# Designing a nanobody against an I78 family peptidase inhibitor

The surface this nanobody covers is largely nonpolar: a loop rich in leucine and proline, a short helix, and a neighbouring patch of strands and turns, with serines and a histidine offering hydrogen bonds. It belongs to an I78 family peptidase inhibitor from Rhodospirillum rubrum.

Target sequence: PPTVEAESLPIASPTACGAASLEDRVGGPLLPSGTPDPTDGPFLRLSDLPQPHRILVPGAFATEDFRPDRLNVHLDSLGRVARLTCG

Starting nanobody: QVQLVESGGGLVQAGGSLRLSCTASGRTSGIVLMAWFRQAPGKEREFLATVFWLTGVTYYMDSVKGRFTISRDKGKNTVYLQMDSLKPEDTAVYYCTAEDSEYGYTKYWGQGTQVTVSS

In silico complex, binder last:
Amino acid sequence: PPTVEAESLPIASPTACGAASLEDRVGGPLLPSGTPDPTDGPFLRLSDLPQPHRILVPGAFATEDFRPDRLNVHLDSLGRVARLTCG
Amino acid sequence: QVQLVESGGGLVQAGGSLRLSCTASGRTSGIVLMAWFRQAPGKEREFLATVFWLTGVTYYMDSVKGRFTISRDKGKNTVYLQMDSLKPEDTAVYYCTAEDSEYGYTKYWGQGTQVTVSS
């Protein structure tokens, strides 16, 4: 399928994929499963993400197939969760 | 569909160094991060360090920060753990892991490599 820059992707309501319930995790690292919880600050684990999902890095291109139930996890250049969208 | 093979373990005296390697093969395009864990006899498996595959960003447990360094070589699909200033309490089986979310979440484990630190 055709691709576009991740920043240009169409998005659905943040409740459609569970993004709304995870908004308090934005700004934190994405951690491996089996790690202890950090003592401070937000975080997410790949194993805790709703399915389906995809991980997007800065400047990435992604398919434009629209899936309102798919969680897009946008990372910043430091590996922290920059935003969460549905699409 | 990802296979992980660790190497570089062995016997070393306290104060010494070892470098562990873990090479990923198979369908590796979906790997988000790779990590090292260890398990000493009678203890629970313990996370040590991770590296994000695309950015190279690292995260360490405090217990090993400053002594252990995780790195990767994307061209070789290989993650490394450089272990310096080794102590007898670092004796364990060291495991490489990878986490992939291309077709849903999957975690892969290597077979483990034994590290024994003698006093």
């Amino acid at each position: 399928p055709p691709t576009v820059e991740a920043e240009s992707l169409p998005i659905a309501s943040p409740t459609a994929c569970g993004a709304a319930s995870l908004e308090d995790r934005v700004g934190g690292p994405l951690l491996p499963s089996g790690t202890p919880d950090p003592t401070d600050g937000p975080f997410l684990r790949l194993s805790d993400l709703p399915q389906p999902h995809r991980i997007l890095v800065p400047g990435a291109f992604a398919t434009e197939d629209f899936r309102p139930d798919r969680l897009n996890v946008h990372l910043d250049s430091l590996g922290r969760v920059a935003r969460l969208t549905c699409g | 569909q990802v296979q992980l093979v660790e190497s570089g373990g062995g016997l070393v005296q306290a104060g010494g160094s070892l470098r562990l390697s873990c090479t990923a093969s198979g369908r590796t395009s979906g790997i988000v991060l790779m990590a090292w864990f260890r398990q000493a006899p009678g203890k629970e498996r313990e996370f040590l360090a991770t590296v994000f595959w695309l950015t190279g960003v690292t995260y360490y447990m405090d217990s090993v920060k400053g002594r252990f360094t995780i790195s990767r070589d994307k061209g070789k699909n290989t993650v490394y753990l450089q272990m310096d200033s080794l102590k007898p309490e670092d004796t364990a089986v060291y495991y490489c892991t990878a986490e992939d979310s291309e077709y849903g979440y999957t975690k892969y484990w290597g077979q483990g490599t034994q590290v024994t630190v003698s006093s």

Every structure here, and every verdict on whether binding rises, falls or holds, is computed rather than measured. Each mutant is made from and compared with the template, the best design so far. Numbering is sequential along each chain, not by an antibody scheme, and residues are the nanobody's unless marked as the target's.

## 1. L33D

L33, in CDR1, packs against target P32 and L46. What does aspartate do here?

Result: The replacement is predicted to be harmful. D33 only grazes those residues, and although F47 and Y59 add contacts, F52 leaves target L75 and K107 loses its hydrogen bond to the target S33 backbone. A charge is probably costly in these nonpolar surroundings.

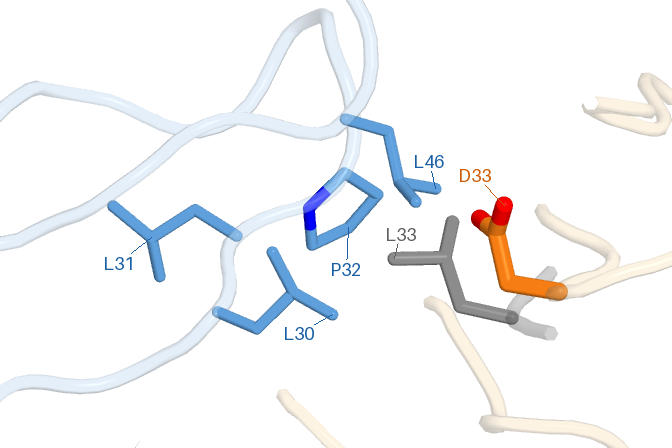
L33D beside target L30, L31, P32 and L46, with the old side chain gray, the new one orange and target residues blue. Only one of the repeated predictions is pictured each time, with dashes for its possible hydrogen bonds; the text goes by what most predictions agree on, which may be fewer bonds.

## 2. E99D

E99, in CDR3, rests on target P32 and L46 and hydrogen-bonds to the target S33 backbone. What if the acid is one carbon shorter?

Result: Shortening it is predicted to be harmful. The mutant cannot be placed reliably on the target, so its contacts are unknown. Glutamate's reach may be needed.

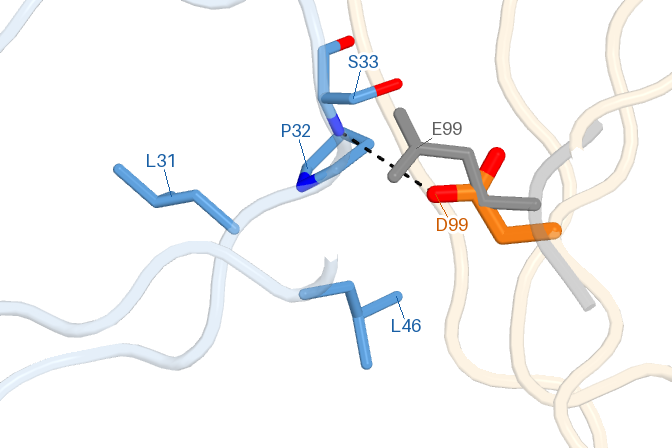
E99D with target P32, S33 and L46.

## 3. E99T

How does threonine, small and neutral, compare with the same glutamate?

Result: It is predicted to be very harmful, again with no trustworthy binding arrangement. Threonine lacks both the length and the carboxylate, suggesting that both matter.

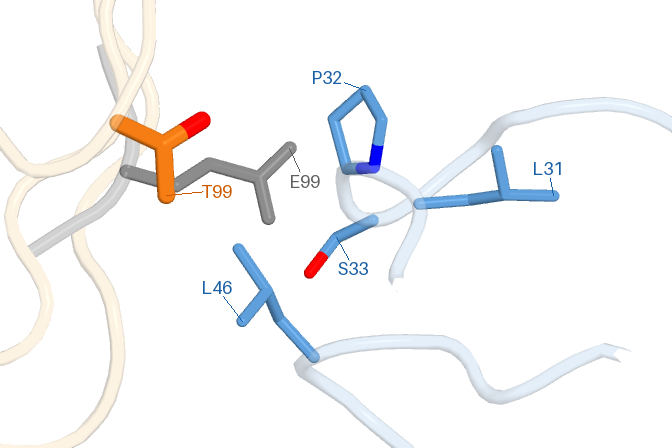
E99T with target P32, S33 and L46.

## 4. T55L

T55, in CDR2, makes no consistent contact with the target. What does leucine change?

Result: Leucine is predicted to be helpful, and this mutant becomes the template. L55 packs against target V57, probably because a longer nonpolar side chain reaches surface that threonine leaves uncovered.

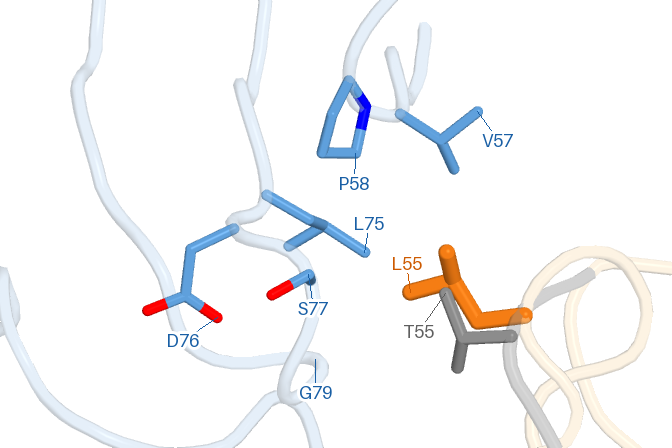
T55L near target V57, L75 and S77.

## 5. L54A

L54, also in CDR2, lies against target V57. What follows from trimming it to alanine?

Result: The trim is predicted to be helpful and joins T55L in the template. A54 only brushes target V57, so the contacts do not explain the gain. Adjacent leucines may have crowded each other.

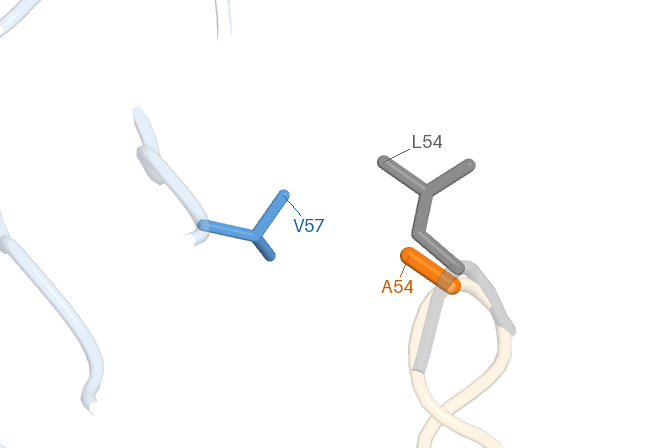
L54A beside target V57.

## 6. K107P

K107, in CDR3, hydrogen-bonds to the backbone and side chain of target S33. How does proline fare?

Result: Proline is predicted to be very harmful. It hardly touches target S33, and while E99 adds contacts, V32 leaves target L46 and F52 leaves target I55 and V57. Proline cannot donate hydrogen bonds and may also distort the loop.

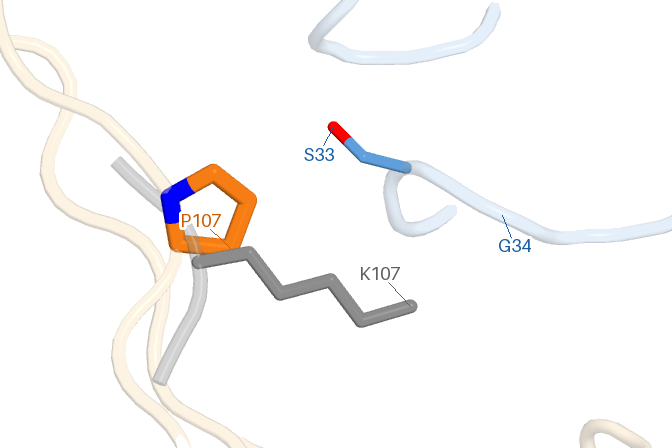
K107P beside target S33 and G34.

## 7. L33N

L33 still packs against target P32 and L46. What does asparagine do?

Result: This replacement is predicted to be harmless, with no gain, so L33 stays. N33 makes only glancing contact, F47 leaves target P32, and E99 adds a hydrogen bond to target S33. Since the similarly sized aspartate hurts, charge seems to matter more than lost packing.

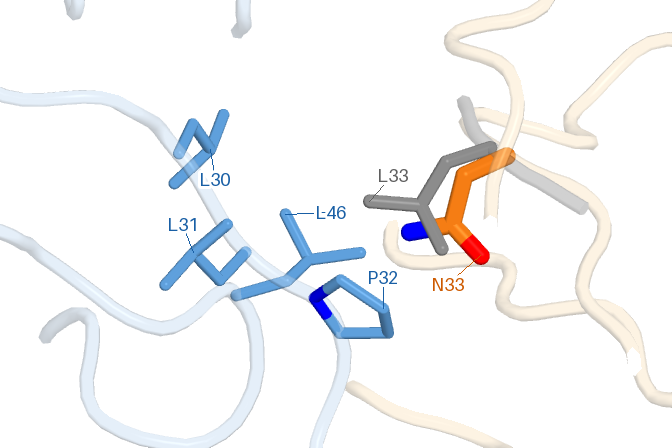
L33N with target L30, L31, P32 and L46.

## 8. F52L

In the template, F52 of CDR2 touches target I55, V57 and L75. What happens with leucine?

Result: The change is predicted to be helpful and is carried forward. L52 keeps only target L75, but L33 gains target L30, A54 settles on target V57, and L55 reaches target S77. Removing the ring may let its neighbours sit closer.

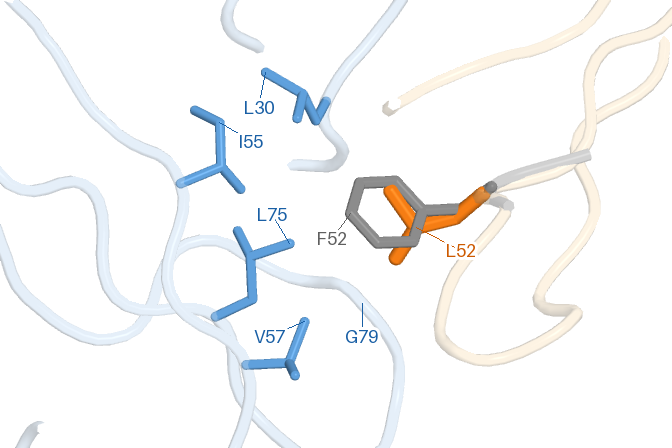
F52L among target L30, I55, V57 and L75.

## 9. L55F

L55 now lies against target V57 and S77. How does an aromatic ring compare?

Result: Phenylalanine is predicted to be harmful, even though it keeps those contacts and adds target P58 and G79. The contacts do not account for this; the rigid ring may simply fit less comfortably.

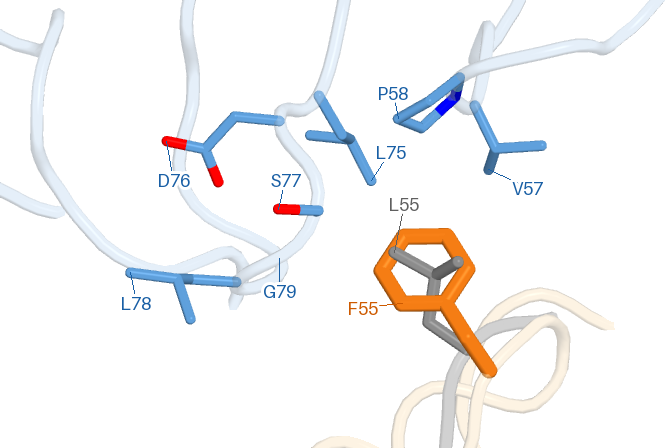
L55F near target V57, P58, S77 and G79.

## 10. Y105L

Y105, in CDR3, hydrogen-bonds to target S33 and covers target L46 and S47. What is the effect of leucine?

Result: The swap is predicted to be harmless, and the template stands. L105 retains only target L46, V32 loses that residue, and K107 loses its bond to the target S33 side chain. New packing by A35, V57 and E99 may compensate.

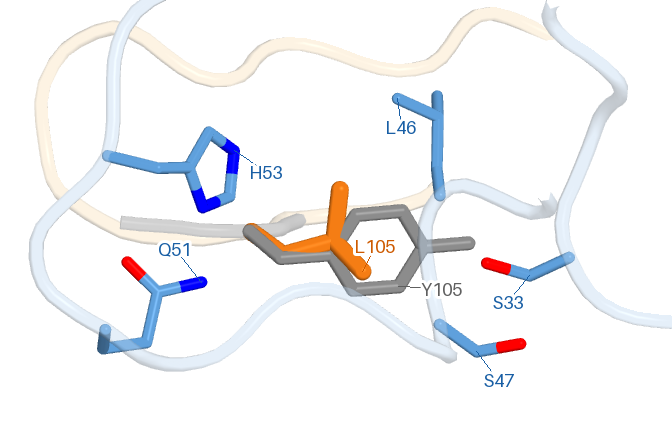
Y105L with target S33, L46 and S47.

## 11. L55A

What if L55, packed against target V57 and S77, shrinks to alanine?

Result: Shrinking it is predicted to be harmful. A55 has no lasting target contact, and L33 loses target L30. Threonine and alanine appear too short here, and phenylalanine too bulky.

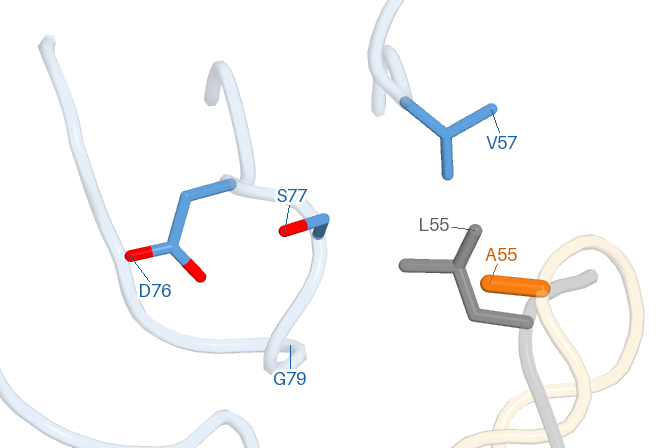
L55A near target V57 and S77.

## 12. D100S

D100, in CDR3, just grazes target L46. What does neutral serine change?

Result: Serine is predicted to be harmless but no better, and is not kept. It makes the same faint contact, suggesting a peripheral position.

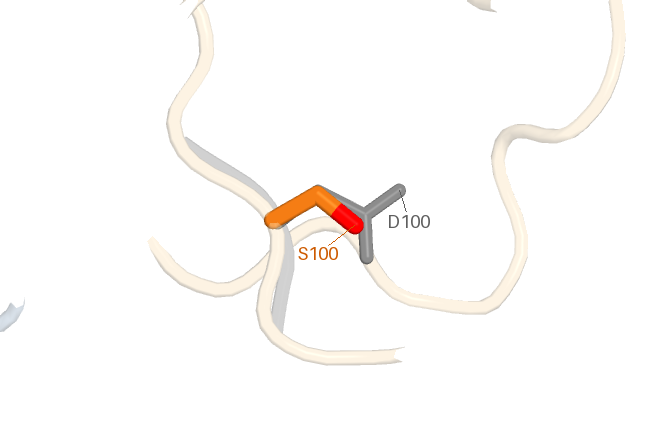
D100S, with no target residue close enough to draw.

## 13. E102L

E102, in CDR3, has no regular contact with the target. What does a nonpolar side chain do here?

Result: Predicted binding is about the same, making this a harmless replacement that is not adopted. L102 finds no steady partner either, probably because the position is too far from the target.

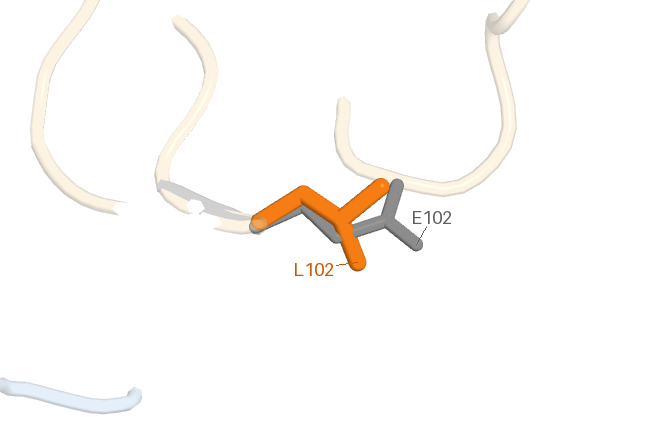
E102L, with no target residue near enough to show.

## 14. S101E

S101, in CDR3, touches and hydrogen-bonds to target H53. How does glutamate behave?

Result: It is predicted to be harmless, leaving the template unchanged. E101 instead packs on target I55 and bonds to its backbone, apparently trading one polar attachment for a comparable one.

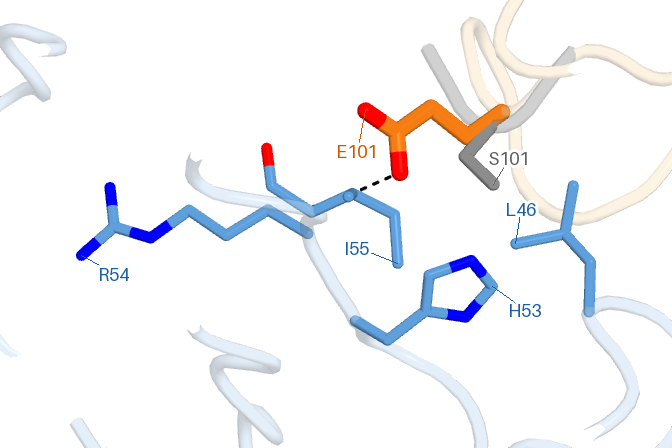
S101E beside target H53 and I55.

## 15. V57A

The nanobody's own V57, in CDR2, packs against target L78. What happens with alanine?

Result: The mutant is predicted to bind about as well, so alanine is harmless but not retained. A57 skims target L78 and G79, and L55 loses target S77. These contacts seem to contribute little.

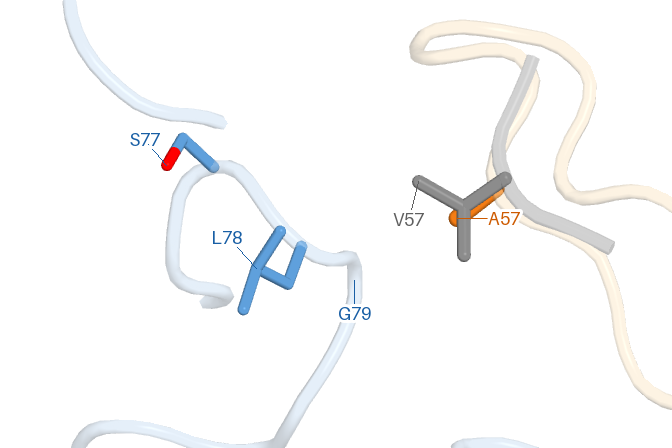
V57A near target L78 and G79.

## 16. S101W

What if tryptophan replaces S101, with its hydrogen bond to target H53?

Result: Tryptophan is predicted to be very harmful. W101 packs on target H53 and R54 but forms no hydrogen bond. Serine and glutamate each make one, so the loss of that bond, the ring's bulk, or both may be responsible.

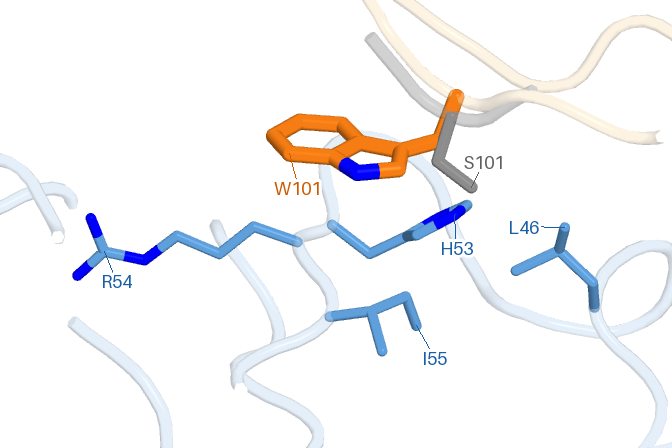
S101W beside target H53, R54 and I55.

## 17. L52Q

L52 rests on target L75. What does polar glutamine do in its place?

Result: Glutamine is predicted to be harmless, and the template keeps leucine. Q52 touches target G79 and bonds to its backbone, while L55 loses target S77. The new bond may offset the lost packing.

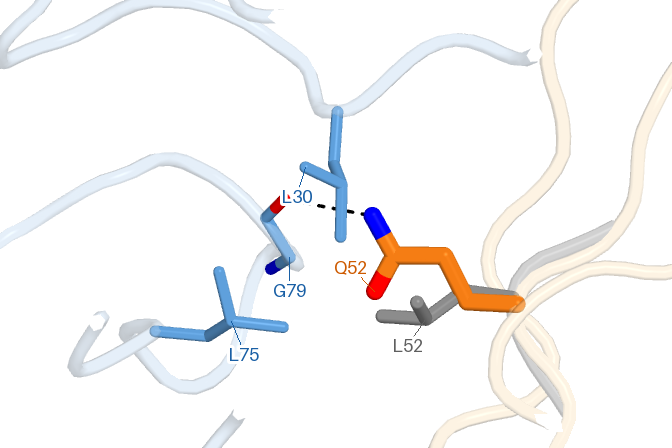
L52Q with target L30, L75 and G79.

## 18. K107Y

K107 bonds to the backbone and side chain of target S33. How does tyrosine compare?

Result: The replacement is predicted to be harmful, despite added packing by A35 and E99. Y107 lies against target S33 and keeps only the backbone bond. Y105L loses the side-chain bond harmlessly, so lysine's charge or flexibility may be what counts.

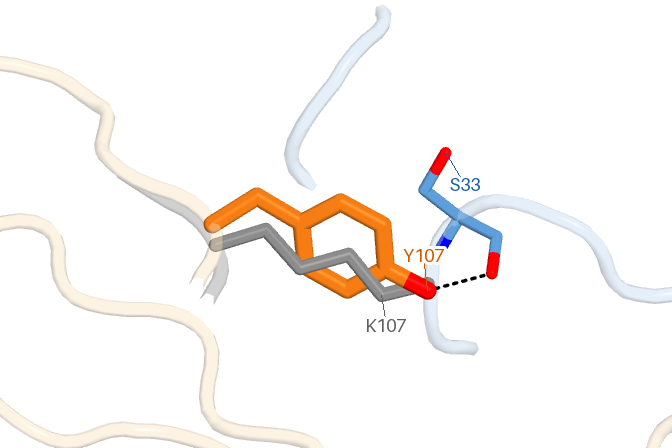
K107Y beside target S33.

## 19. L52R

What does arginine do in place of L52, which packs on target L75?

Result: Arginine is predicted to be very harmful. R52 bonds to the target L30 backbone but gives up target L75. Although A35 gains target P32, L33 loses target L30 and L31, and L55 loses target S77. As glutamine is tolerated, the likely problem is charge or length among the leucines.

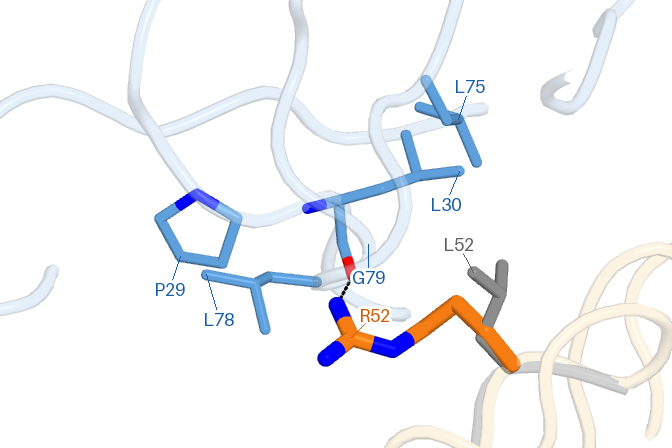
L52R among target L30, L75, L78 and G79.

## What this target wants

The best design is F52L/L54A/T55L, with all its replacements in CDR2. It is predicted to bind far better than the starting nanobody, and its interface is modelled with confidence.

Final nanobody: QVQLVESGGGLVQAGGSLRLSCTASGRTSGIVLMAWFRQAPGKEREFLATVLWALGVTYYMDSVKGRFTISRDKGKNTVYLQMDSLKPEDTAVYYCTAEDSEYGYTKYWGQGTQVTVSS

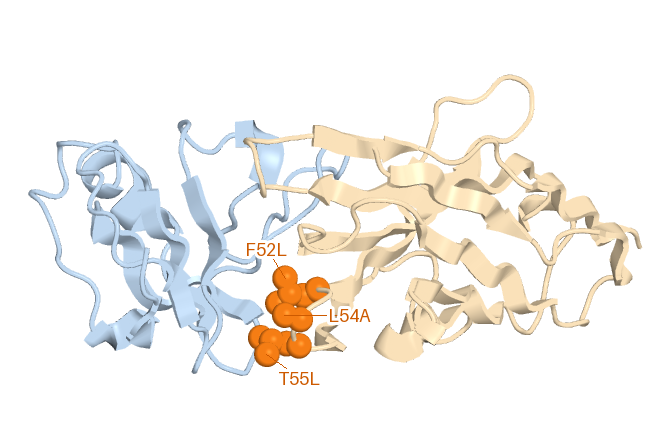
The final complex, with the target pale blue, the nanobody pale orange and the side chains that differ from the start as orange spheres.

Around target S33, the predictions favor keeping E99 and K107, long charged side chains that hydrogen-bond to it. Every replacement tried at either position is predicted to be harmful. Beside target H53, they favor a hydrogen-bonding residue at 101, serine or glutamate.

Over target V57 and L75, the predictions favor moderate size: leucine at 52, alanine at 54 and leucine at 55, with glutamine an acceptable alternative at 52. Position 33, over target P32 and L46, prefers an uncharged side chain. V32, F37, F47, T50, Y59 and M61 also line the interface but remain untested, while positions 57, 100, 102 and 105 each tolerate the one replacement tried.

The predictions argue against aspartate at 33, arginine at 52, aromatic rings at 52, 55, 101 and 107, proline at 107, and shorter side chains at 55 and 99. Touching more of this target does not in itself improve predicted binding.